# Redesigning a minibinder for a phage connector protein

The target is a phage gp6-like head-tail connector protein from Eubacteriales: MLTADYKFYTETYHGKMEQAEFDRMAVLSSAYLDELTMGRTSGTLTADVEERAKLAFCAVADAYLLNEQGGGIASETNDGVSVTYVAGISNSKTEGRRLYEAAALFLGPTGLLYRGVR

The starting design is a 73-residue minibinder: SLRDQIKEFLYGLLPDLLKKFKDHKEEAEREYDEFIDSLDPKDFEGFSIDKLHHELWFKMFEFMQAFKKKLAQ

The predicted pose of the binder on its target:
């Protein structure tokens, strides 16, 4: 399965996770991309496509951490503030969309998300 | 029509779907038909072809994950 190491995450993608967080999220990100692309990230990739897939890996890892943290909701201060965060409430539907959008940002031009070429 | 474009894209993926769920082909096909019928073309009006394909891919992926979860019950 496709992966990106921590050096790539920090130096190329410019991610902000610490090593331990990245290592935990990397397992989820690798599995997500394998499922989303129907295994195409494990095939032979050109260098340009591989780099984009590694960027998608990093973006999905960030999205997984954000989902784990409740989507950035400041839940302890919900006076009138809950109105401000209603659209940001983390649930299975918004979490899934966040993962997909993270992946698609980098994979969209690659054809790994099937483009119907025939 | 937009409905025809949606169906063409999603049914073009049916062989891959049935291969992935080969031990449950009849149920997978029936539920995929229902999934496709549940889509309202109005939700996709104004999309470029690229955006339409990305949105349909995501919805098919969501269907696959839900179906997998159902089979695990």
């Amino acid at each position: 399965m496709l992966t990106a190491d921590y050096k790539f995450y920090t130096e190329t993608y410019h991610g902000k996770m610490e090593q331990a967080e990245f290592d935990r999220m990397a397992v989820l990100s690798s599995a997500y991309l394998d499922e989303l692309t129907m295994g195409r990230t494990s095939g032979t990739l050109t260098a340009d496509v591989e780099e984009r897939a590694k960027l998608a890996f990093c973006a999905v890892a960030d999205a997984y951490l954000l989902n784990e943290q409740g989507g950035g909701i400041a839940s302890e201060t919900n006076d009138g503030v809950s109105v401000t965060y209603v659209a940001g409430i983390s649930n299975s539907k918004t979490e899934g969309r966040r993962l997909y959008e993270a992946a698609a940002l980098f994979l969209g031009p690659t054809g790994l998300l099937y483009r119907g070429v025939r | 029509s937009l409905r025809d474009q949606i169906k063409e894209f999603l049914y073009g993926l049916l062989p891959d779907l049935l291969k992935k769920f080969k031990d449950h082909k009849e149920e997978a096909e029936r539920e995929y038909d229902e999934f496709i019928d549940s889509l309202d073309p109005k939700d996709f009006e104004g999309f470029s072809i690229d955006k339409l394909h990305h949105e349909l891919w995501f919805k098919m992926f969501e269907f696959m994950q839900a179906f997998k979860k159902k089979l695990a019950q």

The site includes two helical stretches of the target, one bearing Y32, E35 and L36, the other G96, R97 and Y100, along with loop residues M38, L113 and Y114. The binder meets it mainly through helix 3, with some help from helix 1. All structures and changes in binding here are computed, not measured. Every substitution is in the binder, and each trial starts from the best design so far.

1. Consider F9->A with F58->I. F9, on helix 1, grazes target Y114, while F58, on helix 3, lies against target G96, R97 and Y100. Does the pair raise, lower or preserve predicted binding? It lowers it sharply. The variant cannot be placed reliably on the target. Losing aromatic surface is a plausible cause, though neither substitution can be singled out.

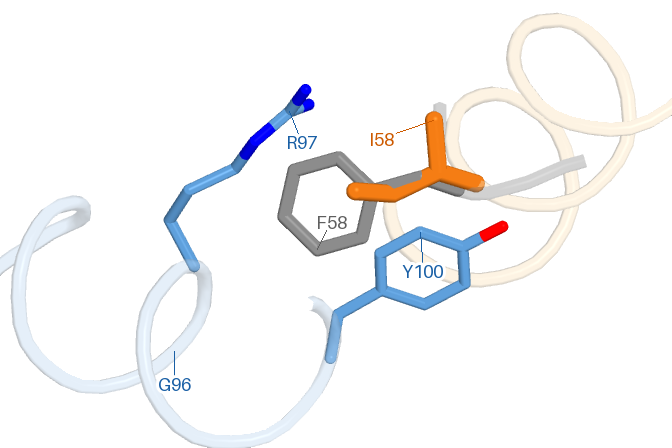
F58->I, with the old side chain in gray, the new one in orange, and target G96, R97 and Y100 in blue. The close-ups each come from a single predicted structure, whose polar contacts are dashed; the description keeps to bonds found in a majority of the models.

2. Next come H54->E and F58->Q. H54 hydrogen-bonds to target Y100 and touches G108, one helical turn from where F58 covers target G96, R97 and Y100. If built, would this variant beat the starting design? Probably not; it would fall far short. No dependable bound arrangement emerges, perhaps because flexible polar side chains replace both rings around target Y100.

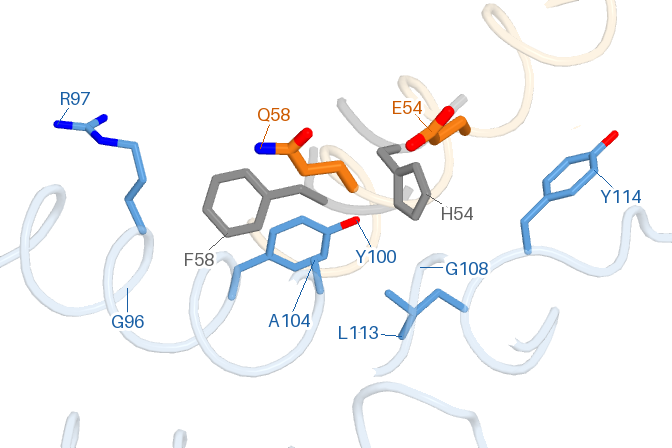
H54->E and F58->Q, with target residues including R97, Y100 and G108.

3. W57->Y replaces a tryptophan that hydrogen-bonds to the backbone of target L36 and rests on M38, L113 and Y114. How should the variant rank against the starting design? Far above it in predicted binding, so it becomes the best design so far. Y57 keeps the backbone bond, adds one to target R40, and nestles among L36, Y100, L113 and Y114. Binder D16 also gains contact with target M38 and a salt bridge to R40. The smaller ring seems to fit this hollow better, with its hydroxyl within reach of polar partners.

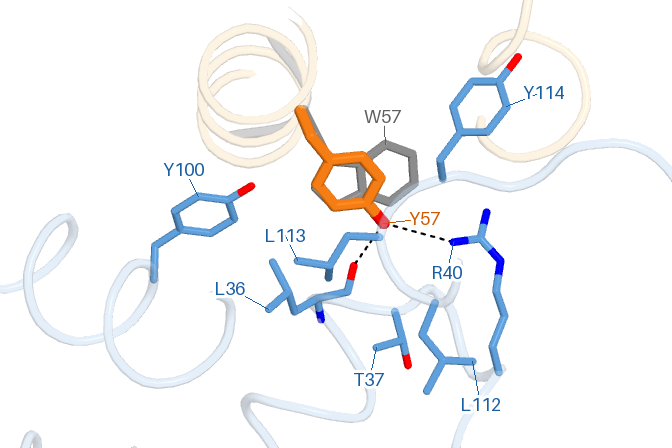
W57->Y among target L36, R40, Y100, L113 and Y114.

4. H54 now leans on target Y100, shares a backbone hydrogen bond with it, and also bonds to target E101. Is H54->W expected to increase affinity? No, a decrease is expected. W54 keeps the backbone bond but lies against target A104 and G108. That new contact apparently does not repay the loss of the E101 bond and the fit against Y100.

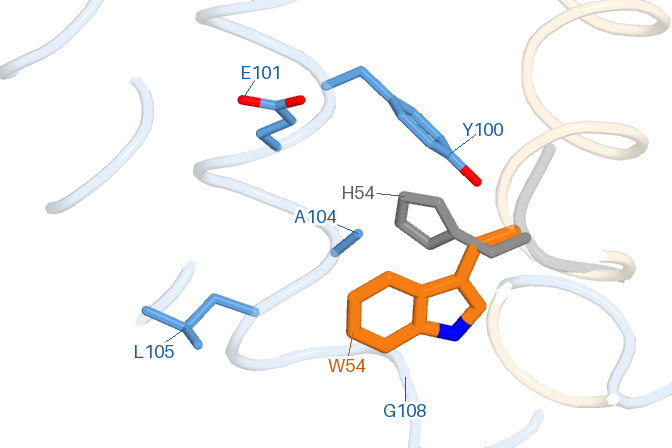
H54->W beside target Y100, E101, A104 and G108.

5. L13, on helix 1, only brushes target R40, Y114 and R115. If L13->E were made, would binding suffer? No, it is predicted to hold steady, and the substitution is not kept. E13 forms a salt bridge with target R40 and contacts Y114, while binder D16 pairs with target R115. These charge pairs may gain about as much as they cost in lost contact with water.

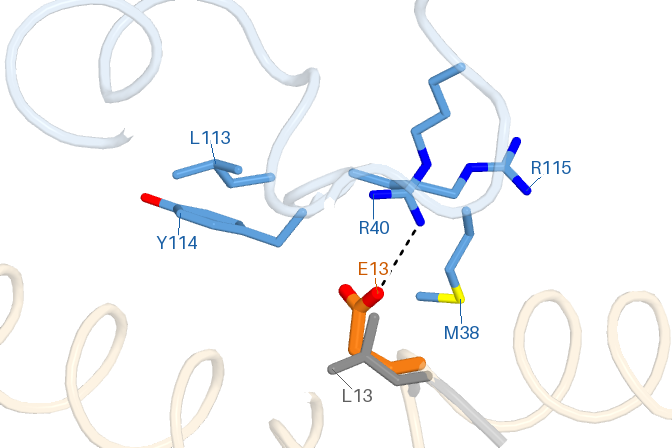
L13->E near target R40, Y114 and R115.

6. F58->D puts an acid in place of the ring covering target G96, R97 and Y100. Would this variant outcompete the best design so far? No, it is predicted to lose by a wide margin. D58 makes a salt bridge with target R97 and still touches Y100, but no longer covers G96. The patch seems to need a broad ring more than a complementary charge.

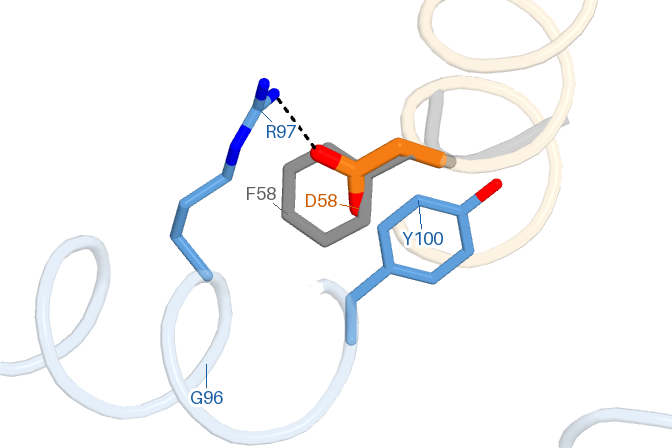
F58->D facing target G96, R97 and Y100.

7. Consider F61->D, at a helix 3 position that sits against target Y32, E35 and L36. Does it raise, lower or preserve modelled binding? It lowers it greatly. D61 finds no lasting partner, and the binder shifts on the target. Aspartate probably fails twice over, removing a hydrophobic surface and bringing negative charge toward target E35.

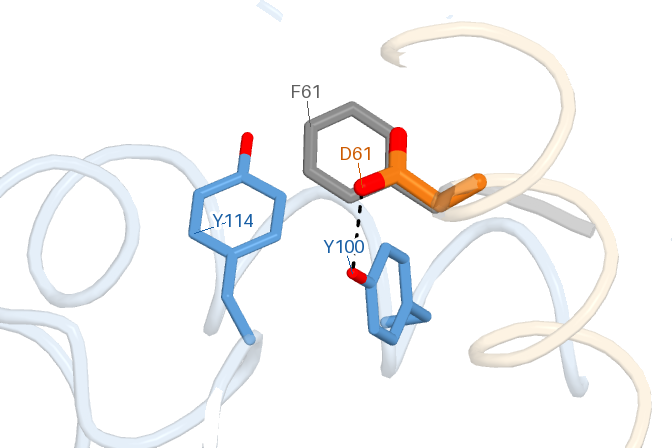
F61->D, with the old binder laid onto the new pose and target Y100 and Y114 drawn.

8. E55->S replaces a helix 3 glutamate that forms a salt bridge with target R97. If built, would the variant beat the best design so far? Probably not; it is predicted to trail far behind. S55 makes no stable contact with the target. Serine is short and uncharged, so the lost bridge is the likely explanation.

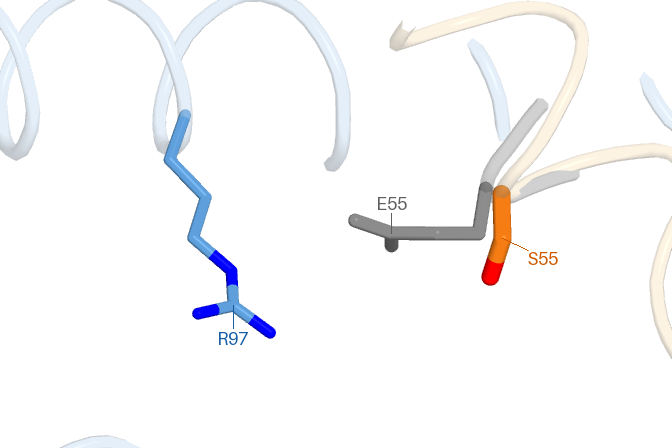
E55->S opposite target R97.

9. Q65->M and K70->S lie toward the end of helix 3, where Q65 skims target E35 and K70 has no regular partner on the target. How should this variant rank against the best design so far? Above it in predicted binding, and both substitutions are carried forward. M65 settles against target E35, S70 stays out of the interface, and binder Y57 gains a hydrogen bond to the backbone of target L113. Methionine may cover the hydrocarbon stem of E35, but the trial does not separate the two substitutions.

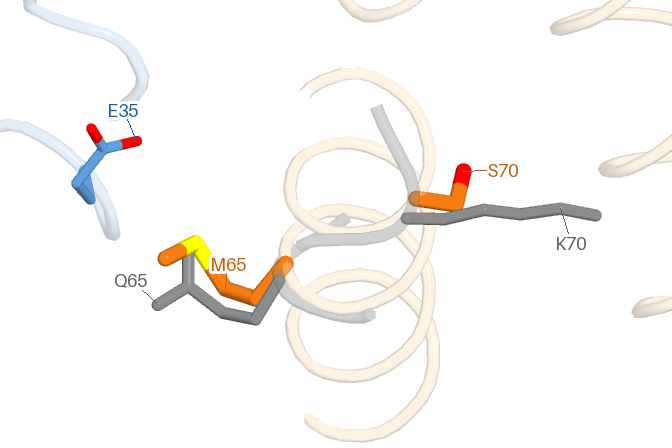
Q65->M and K70->S, shown with target E35.

10. F9 now rests on target Y114, and H54 still engages target Y100 and E101. Are F9->T and H54->W together expected to increase affinity? No, a large decrease is expected. T9 only grazes target R115, and W54 keeps the backbone bond to Y100 and touches G108 but loses E101. Binder L17 and H53 also lose hold of target M38 and Y114, respectively. The drop exceeds that for H54->W alone, hinting that F9 matters, although the parent designs differ.

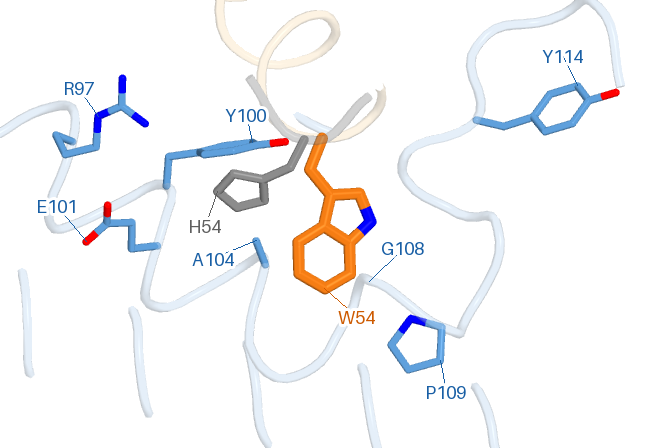
H54->W with target residues including Y100, E101 and G108.

11. F61->D returns in the design carrying M65 and S70, where F61 still covers target Y32, E35 and L36. Would binding suffer here? Yes, severely, according to the prediction. D61 touches only target L36, while binder Y57 loses its contact with target Y100 and its bond to L113, and binder H53 leaves target Y114. Removing this ring appears to loosen neighboring parts of the interface too.

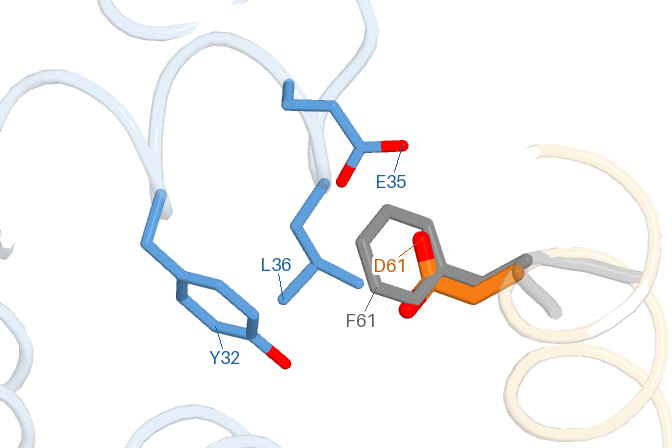
F61->D beside target Y32, E35 and L36.

12. M60->E and F61->D replace the methionine lying on target M38 and the ring lying on target Y32, E35 and L36. Would this variant outcompete the best design so far? No, it would plausibly lose badly. The modelling finds no convincing complex. Adjacent acids are a poor match for a largely hydrophobic patch, but F61->D is already so costly that the effect of M60->E is unknown.

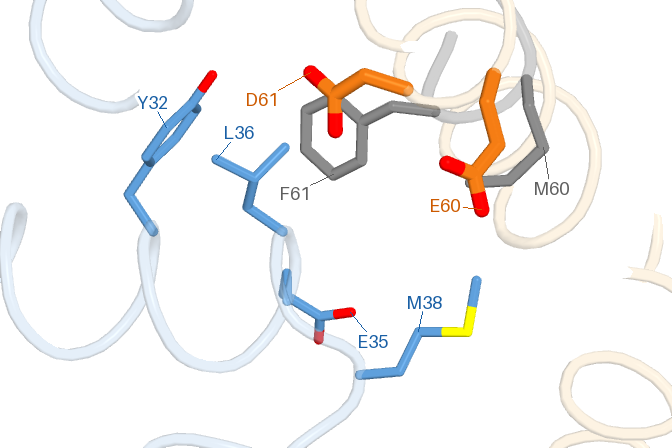
M60->E and F61->D, with the variant laid onto the earlier design's pose beside target Y32, E35, L36 and M38.

13. Consider D16->E, which lengthens a helix 1 acid that touches target M38 and pairs with R40. Does it raise, lower or preserve predicted binding? It preserves it, and D16 stays. E16 keeps the salt bridge but not the M38 contact, suggesting that charge matters more here than exact length.

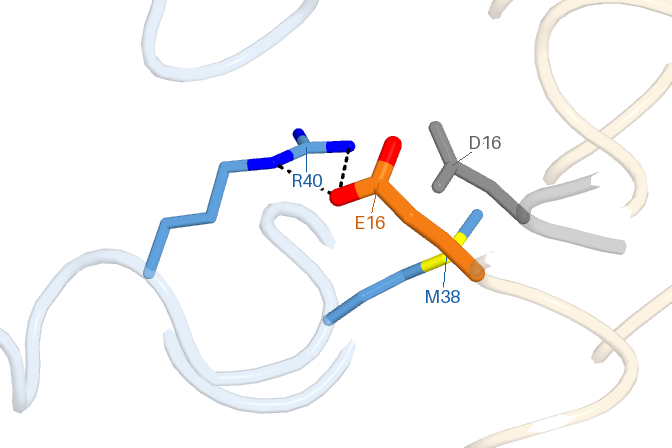
D16->E near target M38 and R40.

14. F58->Y adds a hydroxyl to the ring over target G96, R97 and Y100. If built, would this variant beat the best design so far? Probably not; they are predicted to be even, so F58 remains. Y58 covers the same residues and adds a hydrogen bond to the backbone of target R97. The ring presumably does the work, with the new bond merely replacing one to water.

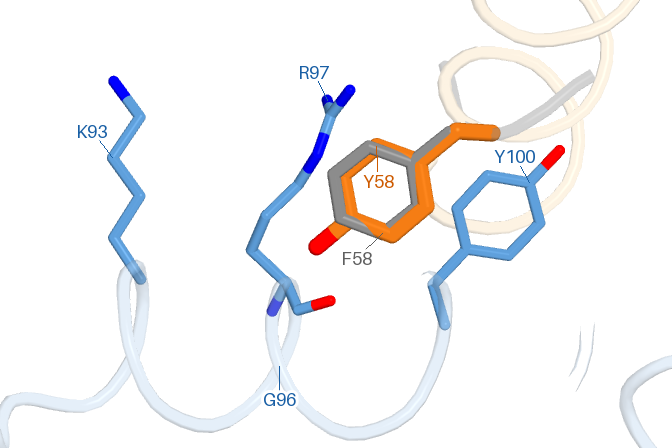
F58->Y with target K93, G96, R97 and Y100.

15. Y57->Q and K68->Y come together. Y57 sits among target L36, Y100, L113 and Y114, bonding to the backbones of both leucines, and K68 forms a salt bridge with target E35. How should the variant rank against the best design so far? Far below it in predicted binding, with no trustworthy placement on the target. Losing the tyrosine's fit is a likely cause, but removing the lysine's charge may contribute.

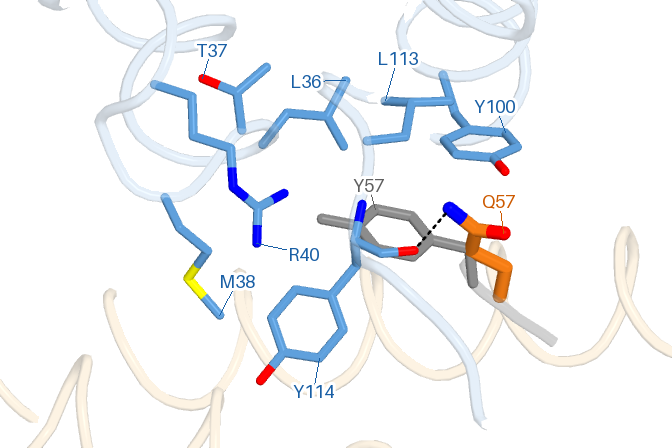
Y57->Q among target L36, Y100, L113 and Y114.

16. H54->K and F58->H alter the histidine at target Y100 and E101 and the phenylalanine at target G96, R97 and Y100. Is the pair expected to increase affinity? No, a decrease is expected. K54 keeps the Y100 contacts and forms a salt bridge with E101, while H58 bonds to R97 and touches it and Y100, but not G96. Binder L17 and H53 lose their contacts with target M38 and Y114. The added polar interactions may not offset looser packing, though neither substitution is tested alone.

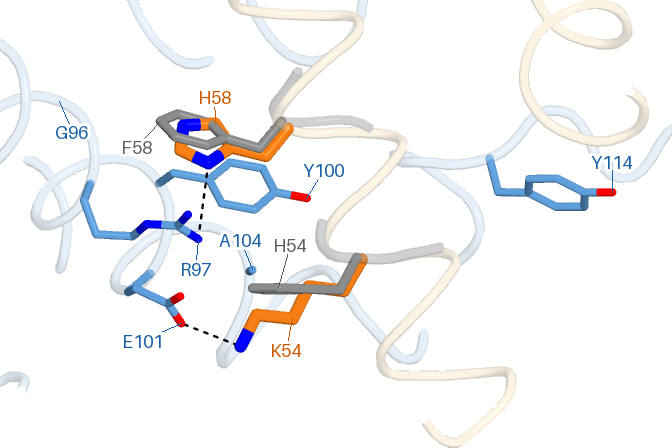
H54->K and F58->H facing target G96, R97, Y100 and E101.

17. E55 pairs with target R97 while lying near the like charge of target E101. If E55->D were made, would binding suffer? No, it is predicted to hold steady, and E55 is retained. D55 has the same relationships with both residues, and binder K51 now sits near the positive R97. Set beside the serine in trial 8, this suggests that either acid will serve as long as the bridge survives.

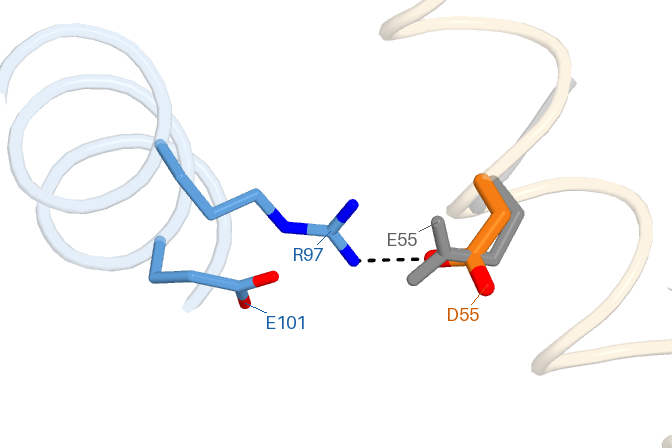
E55->D near target R97 and E101.

18. H54->N and M60->I change the histidine engaging target Y100 and E101 and the methionine resting on target M38. Would this variant outcompete the best design so far? No, it is predicted to lose heavily. N54 keeps only the backbone bond to Y100, and I60 scarcely reaches M38. Binder D16 and L17 also come off target M38, although binder L13 gains contact with target Y114. Thinner packing at both patches probably explains the drop, in unknown proportions.

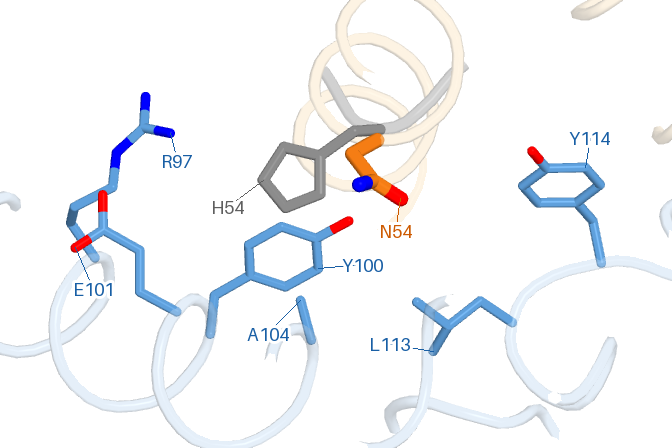
H54->N with target residues including Y100, E101 and A104.

The best design overall comes from trial 9. It carries W57->Y, Q65->M and K70->S, has a confidently modelled interface, and is predicted to bind far better than the start: SLRDQIKEFLYGLLPDLLKKFKDHKEEAEREYDEFIDSLDPKDFEGFSIDKLHHELYFKMFEFMMAFKKSLAQ

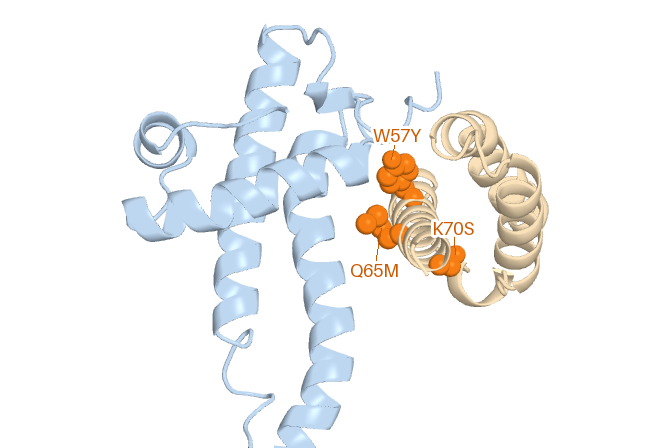
The final complex, with the target in pale blue, the binder in pale orange, and side chains that differ from the start as orange spheres.

The predictions favor a row of aromatic residues on binder helix 3. Position 57 does best with tyrosine, which fits among target L36, Y100, L113 and Y114 while bonding to the target's backbone. Position 58 takes phenylalanine or tyrosine over target G96, R97 and Y100, and position 61 suits phenylalanine against target Y32, E35 and L36. Histidine remains the choice at 54, where it engages both target Y100 and E101.

Around that core, the favored design has an acid of either length at 55 for target R97 and at 16 for target R40. It also sets F9 on target Y114, M60 on target M38, and M65 and K68 at target E35, though these positions are only tested in combination. The predictions argue against acids at 58 or 61, tryptophan at 54 or 57, and removing the charge at 55. An extra salt bridge or hydrogen bond does not by itself improve predicted binding, and it is a poor trade for a well-fitted ring.